Substitutions in a minibinder against a plant ubiquitin-like domain

The target is a ubiquitin-like domain-containing protein from the lamiids, and its sequence here may represent a single domain. The site is an exposed β-strand edge, with a sheet face on one side and a helix on the other.

Target sequence: MSQPSRPKSPDDQTGMYIRVKRNKTTYFLQCVPSETILQIKEKLHEITDQPVENQRLILLPNREMLEDSKSLADQKVENDAVVALTLRKDDNEFEEVNIVRPNDFYQSREADGGSNW

Starting binder, 75 residues: QIVFRRRLGPDKTVEMRVIPLSPNIKISPEMRRALRRLFEKLVREEAGPDDGNVTIYVLIVSNNAEPALARIAAQ

Predicted structure:
Amino acid sequence: MSQPSRPKSPDDQTGMYIRVKRNKTTYFLQCVPSETILQIKEKLHEITDQPVENQRLILLPNREMLEDSKSLADQKVENDAVVALTLRKDDNEFEEVNIVRPNDFYQSREADGGSNW
Amino acid sequence: QIVFRRRLGPDKTVEMRVIPLSPNIKISPEMRRALRRLFEKLVREEAGPDDGNVTIYVLIVSNNAEPALARIAAQ
């Protein structure tokens, strides 16, 4: 990470949150667009005690795996994005994505009968 | 430690824990109010009635988080 020596003003840098989801847990994480996936994983390491190499982040709903060396902006991760976290298992494979409401941003409109939305 | 909790049923609780990632971060009254509003919004959006217990961690990395939290809570 060679260029984060001059961030924009704090307001420009702090207007972004992402939702990192695993199973029944959501990490609502303050971040900036120039932040790399590695830096995101380091913050998650502090809370989850999972080393970066055991974490995989997947942008939803398109299921694109996010690469450690690329920034959120490079990978078009936008404000309020939903990102799945999967962990490396004992057999060295990652978990499957299994989050409680993986595409459920229509929950607030359930009264419309709106499963087609 | 700041924790918001809502029981939705016998085995269904939503809990939001606020995690300052630096010792220099102070949770102001304005930020606490924004976090309360965020919690109410997230209870609607992030917990389904069928999901059992749900945990939300709000990770705060700077003292200027309140405007962004308030903005998200209001959406």
């Amino acid at each position: 990470m060679s260029q984060p020596s001059r961030p924009k003003s704090p307001d420009d840098q702090t207007g972004m949150y992402i939702r990192v989801k695993r199973n029944k847990t959501t990490y609502f994480l303050q971040c900036v667009p120039s932040e790399t996936i590695l830096q995101i994983k380091e913050k998650l390491h502090e809370i989850t005690d999972q080393p970066v190499e055991n974490q995989r982040l997947i942008l939803l709903p398109n299921r694109e795996m996010l690469e450690d060396s690329k920034s959120l902006a490079d990978q078009k991760v936008e404000n309020d994005a939903v990102v799945a976290l999967t962990l490396r298992k004992d057999d060295n494979e990652f978990e499957e994505v299994n989050i409680v409401r993986p595409n459920d941003f229509y929950q607030s409109r359930e009264a419309d009968g709106g499963s087609n939305w | 430690q700041i924790v918001f909790r809502r029981r939705l049923g016998p085995d269904k609780t939503v809990e939001m824990r606020v995690i300052p990632l630096s010792p220099n971060i102070k949770i102001s009254p304005e930020m606490r109010r924004a976090l309360r509003r965020l919690f109410e919004k997230l209870v609607r959006e992030e917990a389904g009635p069928d999901d059992g217990n749900v945990t939300i961690y709000v990770l705060i990395v700077s003292n200027n988080a309140e405007p962004a939290l308030a903005r998200i809570a209001a959406q």

In the starting model, the binder's third strand, Thr55 to Leu59, pairs with the target backbone from Lys24 to Gln30. Binder helices 1 and 2 cover target Tyr17, Arg19 and Phe28, while binder Ile19, Leu21 and Leu59 meet Ile47 of the target helix. All structures and outcomes here are predicted, not measured. Each candidate is made from, and compared with, the best design so far, called the parent.

1. With R44N/G52K/I72N, modelled binding drops. Binder Ile72, in helix 2, lies against target Tyr17 and Phe28; asparagine keeps Phe28 but trades Tyr17 for a hydrogen bond to target Asn79. Positions 44 and 52 make little or no contact before or after. Poorer cover of the aromatic rings is a plausible cause, though the three substitutions cannot be separated. The parent stays.

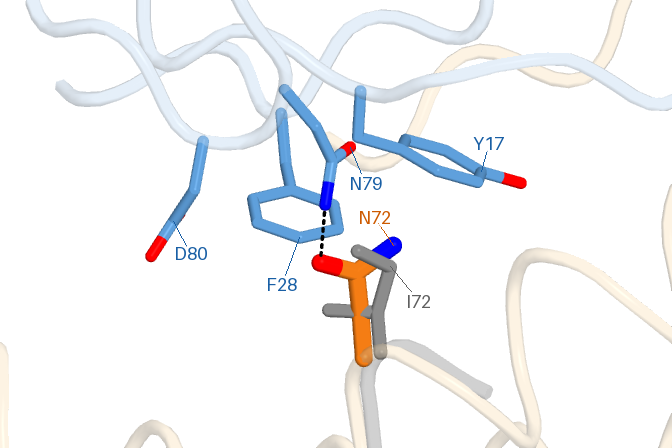
I72N near target Tyr17, Phe28, Asn79 and Asp80, with the old side chain gray, the new one orange and target residues blue. Dashes in these pictures mark polar contacts in a single prediction; the discussion ignores those that don't recur across predictions.

2. For E46T, the predicted verdict is an equivalent binder. Glu46, in binder helix 1, forms salt bridges with target Arg19 and Lys21, whereas threonine makes no lasting contact. Those bridges apparently add little, or a new hydrogen bond from the binder's Leu59 backbone to target Tyr17 compensates. The substitution is not kept.

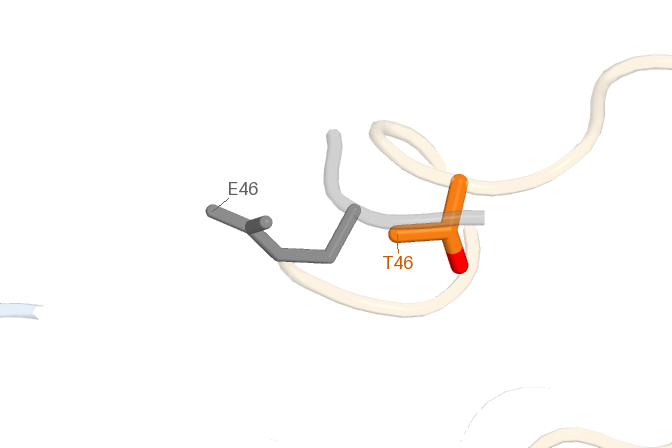
E46T, with the old binder laid onto the new pose and no target residue close enough to draw.

3. Should the binder carry A47Q/L59F/S62N, its affinity is expected to fall sharply. The candidate cannot be placed reliably, so there are no new contacts to read. In the parent, Leu59 fits among target Tyr27, Leu29 and Ile47, Ser62 hydrogen-bonds to target Gln30, and Ala47 is peripheral. Phenylalanine may be too bulky for that niche, but this is conjecture. The parent stands.

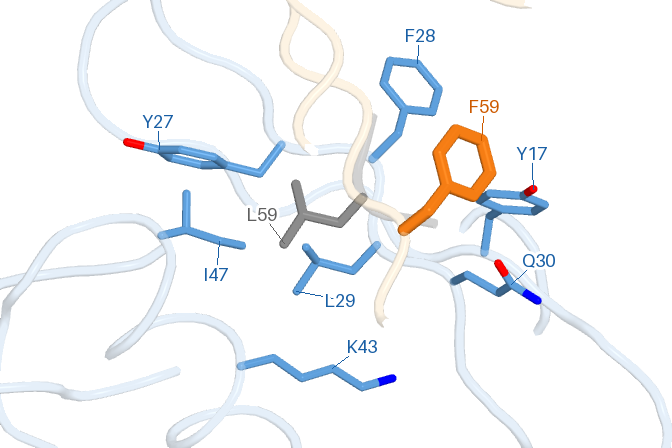
L59F among target Tyr27, Phe28, Leu29, Lys43 and Ile47.

4. L38I/I56L/L59M destabilizes the modelled complex. Binder position 38 still reaches target Phe28, but Leu56 only grazes target Thr26. Met59 retains target Leu29 and Ile47 while losing Tyr27 and the backbone pairing with Gln30. All three substitutions preserve hydrophobicity, which suggests that shape matters too. None is carried forward.

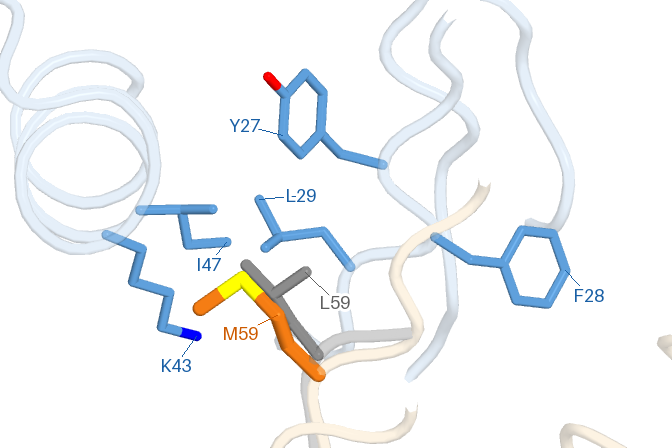
L59M beside target Tyr27, Phe28, Leu29, Lys43 and Ile47.

5. With I19K/Y57I, predicted binding holds steady. Lysine at 19, in binder strand 2, largely lets go of target Ile47. Isoleucine at 57 picks up that residue in place of target Thr25, keeping both the Tyr27 contact and the backbone pairing. A β-branched residue suits a strand, and the two changes may offset each other. The parent is retained.

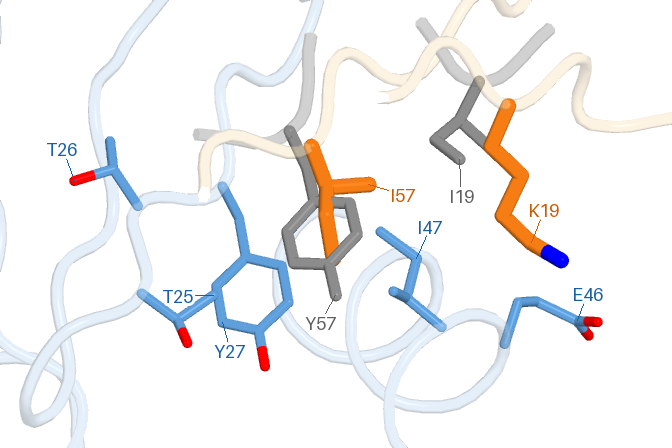
Y57I and I19K with target Thr25, Thr26, Tyr27, Glu46 and Ile47.

6. The computed verdict on P49S/S62D is an improved binder. Loop position 49 has no persistent contact either way, and Asp62 hydrogen-bonds to target Gln30 as serine did. Elsewhere, the binder's Leu59 backbone gains a bond to target Tyr17 and its Arg71 one to the target's Gly15 backbone, while binder Glu46 loses its salt bridges. Altered loops may seat the binder better, but the local contacts do not explain the gain. This becomes the parent.

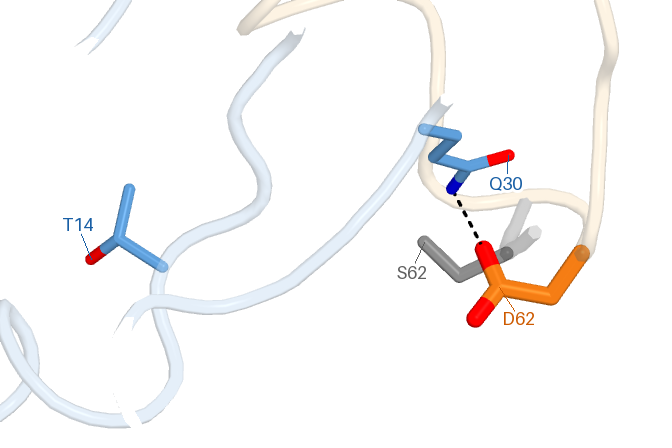
S62D next to target Thr14 and Gln30.

7. If the binder carries L38Y/V61D, its predicted affinity falls steeply. Tyr38, in helix 1, only brushes target Phe28, against which leucine sat snugly. Loop residue Val61 rested on target Gln30 and Lys43; aspartate forms a salt bridge with that lysine but also approaches the like charge of target Glu35. The bridge from binder Glu45 to target Arg19 disappears too. Lost packing and repulsion probably outweigh the new ion pair, and the candidate is dropped.

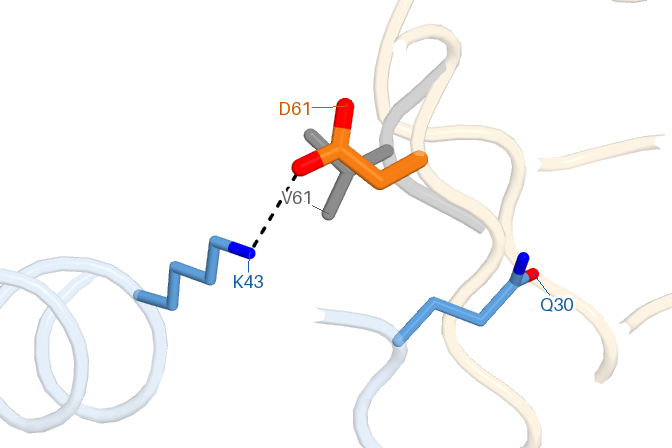
V61D beside target Gln30 and Lys43.

8. I72R is predicted to destabilize the complex severely. The parent's Ile72 touches target Tyr17, Phe28 and Asp80. Arginine might seem a partner for the aspartate, yet no dependable bound arrangement emerges. The likely difficulty is burying a long, charged side chain against two rings. The parent is unchanged.

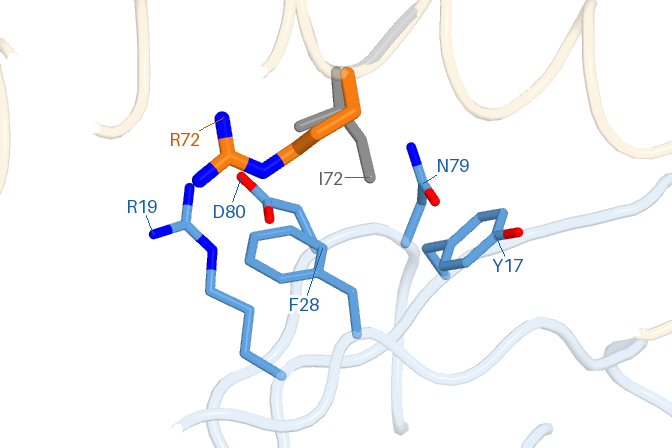
I72R laid onto the earlier design's pose, with target Tyr17, Arg19, Phe28, Asn79 and Asp80.

9. With I72L, modelled binding rises. Leucine meets the same target residues, Tyr17, Phe28 and Asp80, and binder Leu38 actually loses its contact with Phe28, so the contacts alone do not account for the gain. Leucine favors a helix more than β-branched isoleucine does, and it may fit the rings better. This candidate is the new parent.

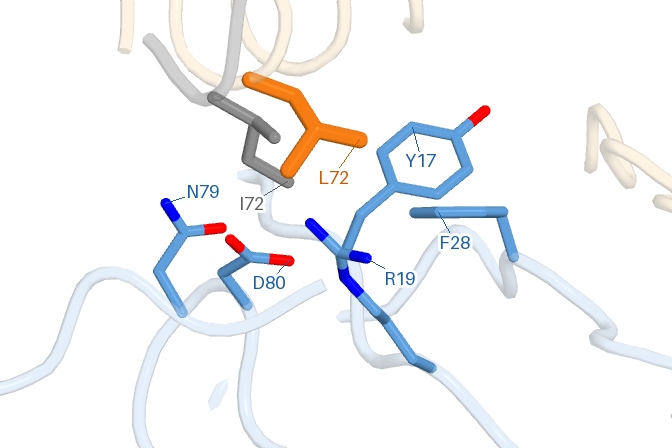
I72L with target Tyr17, Arg19, Phe28, Asn79 and Asp80.

10. For I56T, the prediction is a badly impaired binder. Ile56 lay against target Phe28; threonine instead meets target Thr25 and pairs with the Thr26 backbone. The binder shifts, and its Thr55 loses the backbone bonds to target Lys24 and Thr26. Backbone hydrogen bonds can form in more than one register, so the hydrophobic side chain at 56 probably helps select this one. Isoleucine stays.

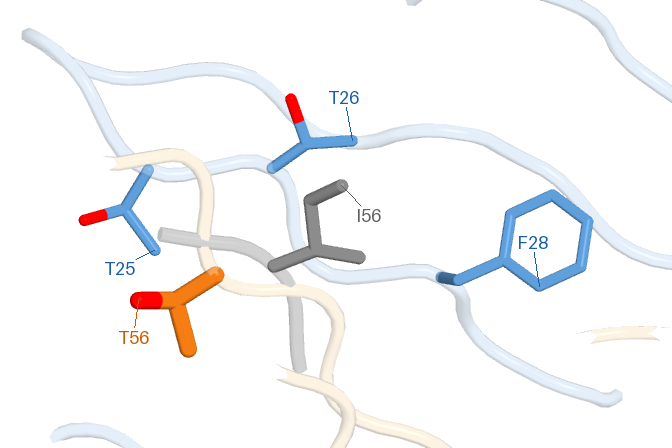
I56T alongside target Thr25, Thr26 and Phe28.

11. Should the binder carry E45L/Y57N, its affinity is expected to fall. Leucine at 45 gives up helix 1's salt bridge to target Arg19. Asn57 preserves the strand pairing and still touches target Tyr27, but no longer Thr25. Either loss could matter, as could asparagine's low strand propensity. Neither substitution is kept.

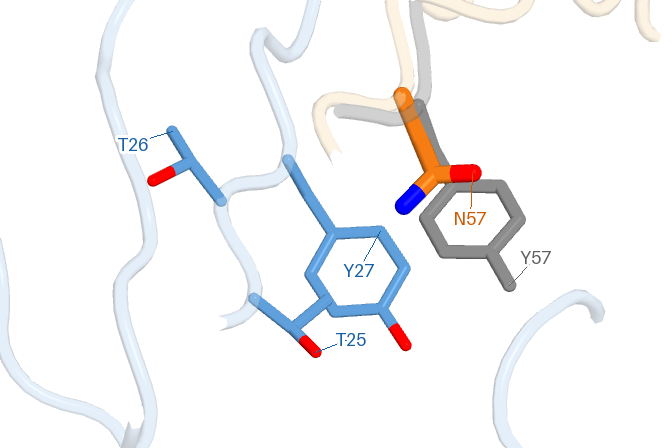
Y57N alongside target Thr25, Thr26 and Tyr27.

12. R71Y leaves the computed stability of the complex about the same. Arg71, in binder helix 2, hydrogen-bonds to the backbone of target Gly15, whereas tyrosine leans on target Asn79. This looks like an even exchange at a tolerant position, and the parent keeps arginine.

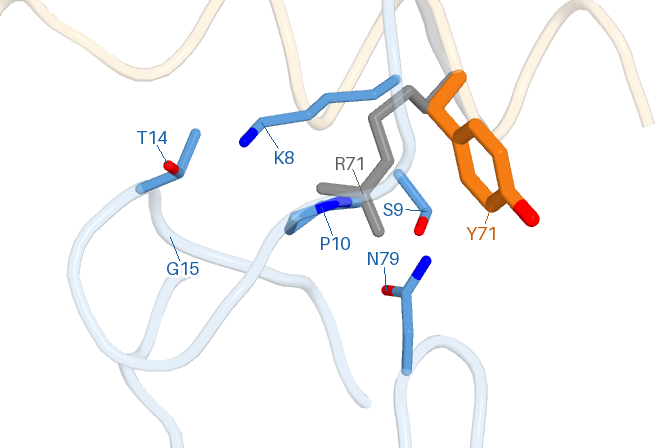
R71Y near target Pro10, Thr14, Gly15 and Asn79.

13. With L21K/V58I, predicted binding drops sharply. Loop residue 21, previously a glancing contact, gains a salt bridge to target Glu46, but the binder moves. Val58 faced target Tyr17 and Phe28; Ile58 faces Thr25 and Tyr27 and takes on the backbone pairing that belonged to binder Tyr57. The extra methyl group may force the strand out of register, although the lysine could also pull it. The parent stands.

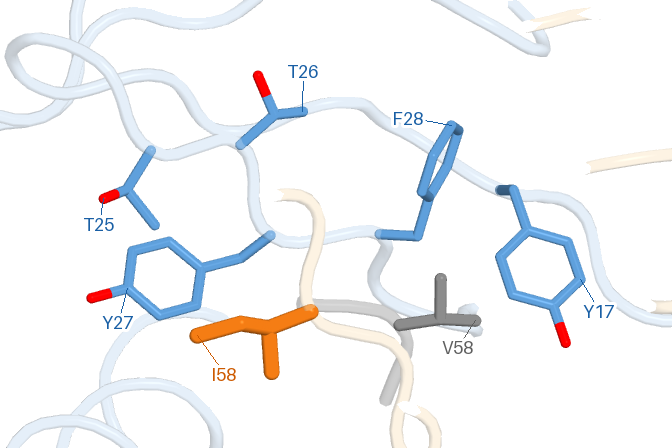
V58I with target Tyr17, Thr25, Thr26, Tyr27 and Phe28.

14. The modelled verdict on I19L/I56N is a greatly impaired binder. Binder Leu19 retains only slight contact with target Ile47. Asn56 leaves target Phe28 and takes over binder Thr55's backbone bonds to target Lys24 and Thr26, and binder Glu45 loses its salt bridge. The resemblance to I56T supports the idea that a polar residue at 56 lets the strand slip. The candidate is set aside.

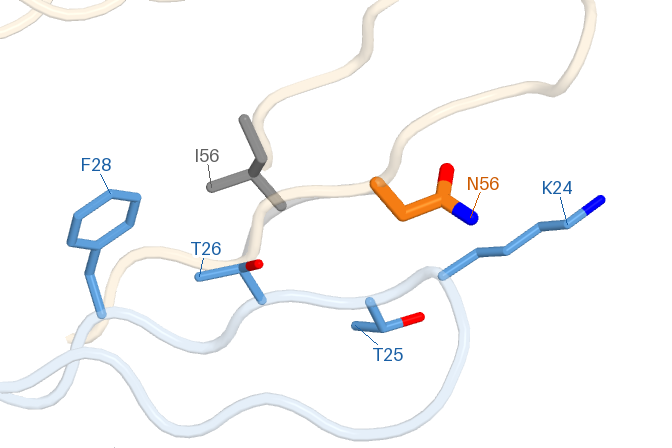
I56N with target Lys24, Thr25, Thr26 and Phe28.

15. If the binder carries A65K, its computed affinity falls a long way. Ala65, in helix 2, lightly touches target Tyr17 and Gln30. Lysine presses against target Gly15 and Gln30, and binder Leu59 regains backbone pairing with Gln30. However, binder Val58 and Leu59 both lose target Tyr17, and binder Asp62 loses a hydrogen bond to Gln30. The longer side chain seems to act as a wedge, and alanine is retained.

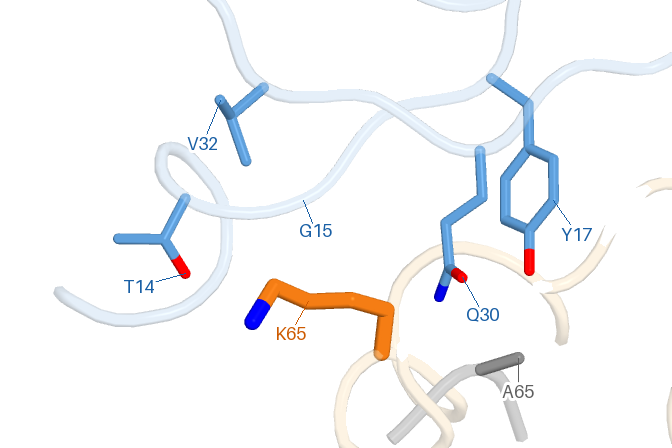
A65K among target Thr14, Gly15, Tyr17, Gln30 and Val32.

16. L42I/E45K/L59P strongly destabilizes the predicted complex. Binder Ile42 still meets target Phe28, but Lys45 puts a positive charge beside target Arg19 where there was a salt bridge. Pro59 keeps target Leu29 and Ile47 yet loses the backbone bonds to Phe28 and Tyr17, and binder residues 61 and 62 lose theirs to Gln30. Proline has no amide hydrogen and fits poorly in a paired strand, so both it and the charge reversal are suspects. The parent stays.

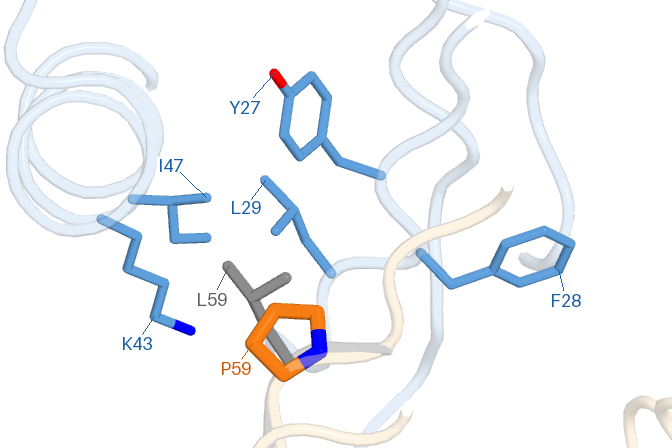
L59P beside target Tyr27, Phe28, Leu29, Lys43 and Ile47.

17. With L42V/A47E/D51P, modelled binding rises. Valine at 42 maintains contact with target Phe28, and binder Leu38 returns to that ring. Loop position 47 has no regular partner before or after, while Pro51 gives up aspartate's backbone bond to target Lys24 and its contact with target Val100. Helix 1 may settle more closely, or proline may stiffen the loop; no single substitution can be credited. All three are carried forward.

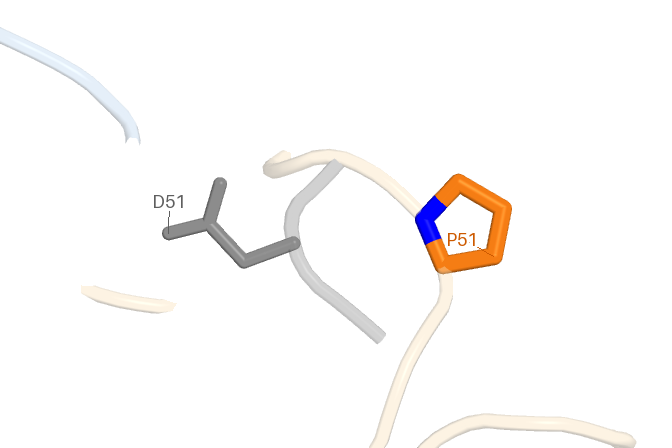
D51P, with the old binder laid onto the new pose and no target residue near enough to show.

18. For L38V/K41A/L69R, the predicted verdict is a much weaker binder. No trustworthy placement is found. In the parent, Leu38 covers target Phe28, Leu69 covers target Tyr17, and Lys41 forms a salt bridge with target Asp80 despite lying near Arg19. Disturbing both helices where they meet the aromatic patch is a reasonable explanation, though the individual effects are unknown. The parent is kept.

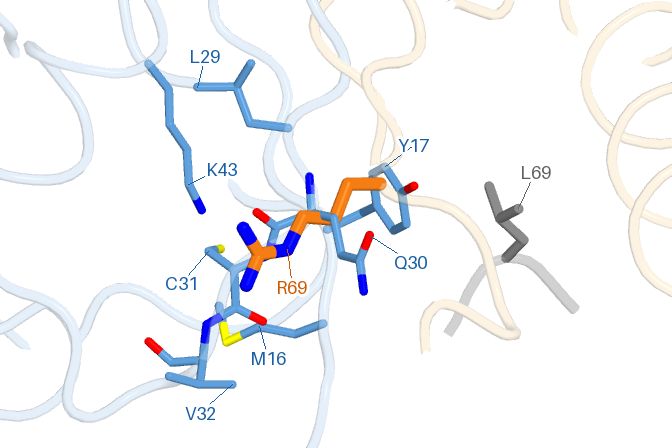
L69R laid onto the earlier design's pose, with target Met16, Tyr17, Leu29, Gln30 and Val32.

The best design is candidate 17, which carries L42V/A47E/P49S/D51P/S62D/I72L relative to the start. It is predicted to bind far better than the starting design, and its interface is modelled with confidence.

Final sequence: QIVFRRRLGPDKTVEMRVIPLSPNIKISPEMRRALRRLFEKVVREEEGSDPGNVTIYVLIVDNNAEPALARLAAQ

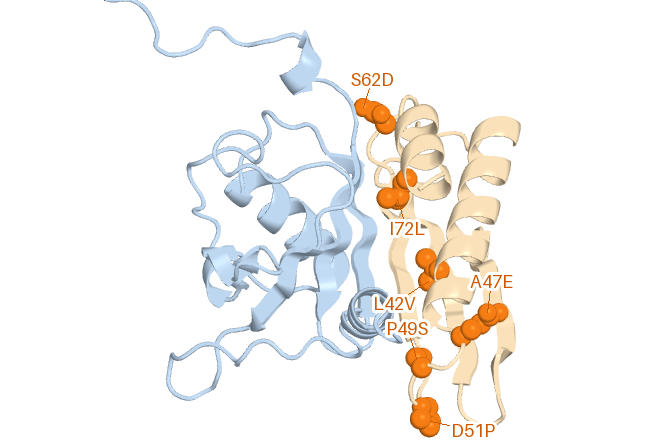
The final complex, with the target pale blue, the binder pale orange and side chains that differ from the start as orange spheres.

The predictions favor a binder that extends the target's sheet in one particular register, with binder Thr55, Tyr57 and Leu59 pairing along target Lys24, Thr26 and Phe28. Binder Ile56 and Val58 appear to hold that register by facing target Phe28, while Leu59 reaches the other way to target Leu29 and Ile47. Just beyond the strand, binder Val61 and Asp62 engage target Gln30.

Over target Tyr17 and Phe28, the models prefer aliphatic side chains from the binder's helices: Leu38, Val42, Leu69 and Leu72, where leucine does better than isoleucine. Ala68 lies close against the target, and nearby position 65 does much better with alanine than lysine. Binder Glu45 supplies an acidic partner for target Arg19, whereas binder positions 46 and 71 each tolerate the replacement tried.

The clearest things to avoid, by these predictions, are a polar residue at binder position 56 and a long, charged one at 65 or 72. Extra bulk at 58, proline or an aromatic ring at 59, an acid at 61 and a positive charge at 45 or 69 are also suspect, though each appears only alongside other substitutions. A new salt bridge does not seem to repay lost packing or a displaced strand.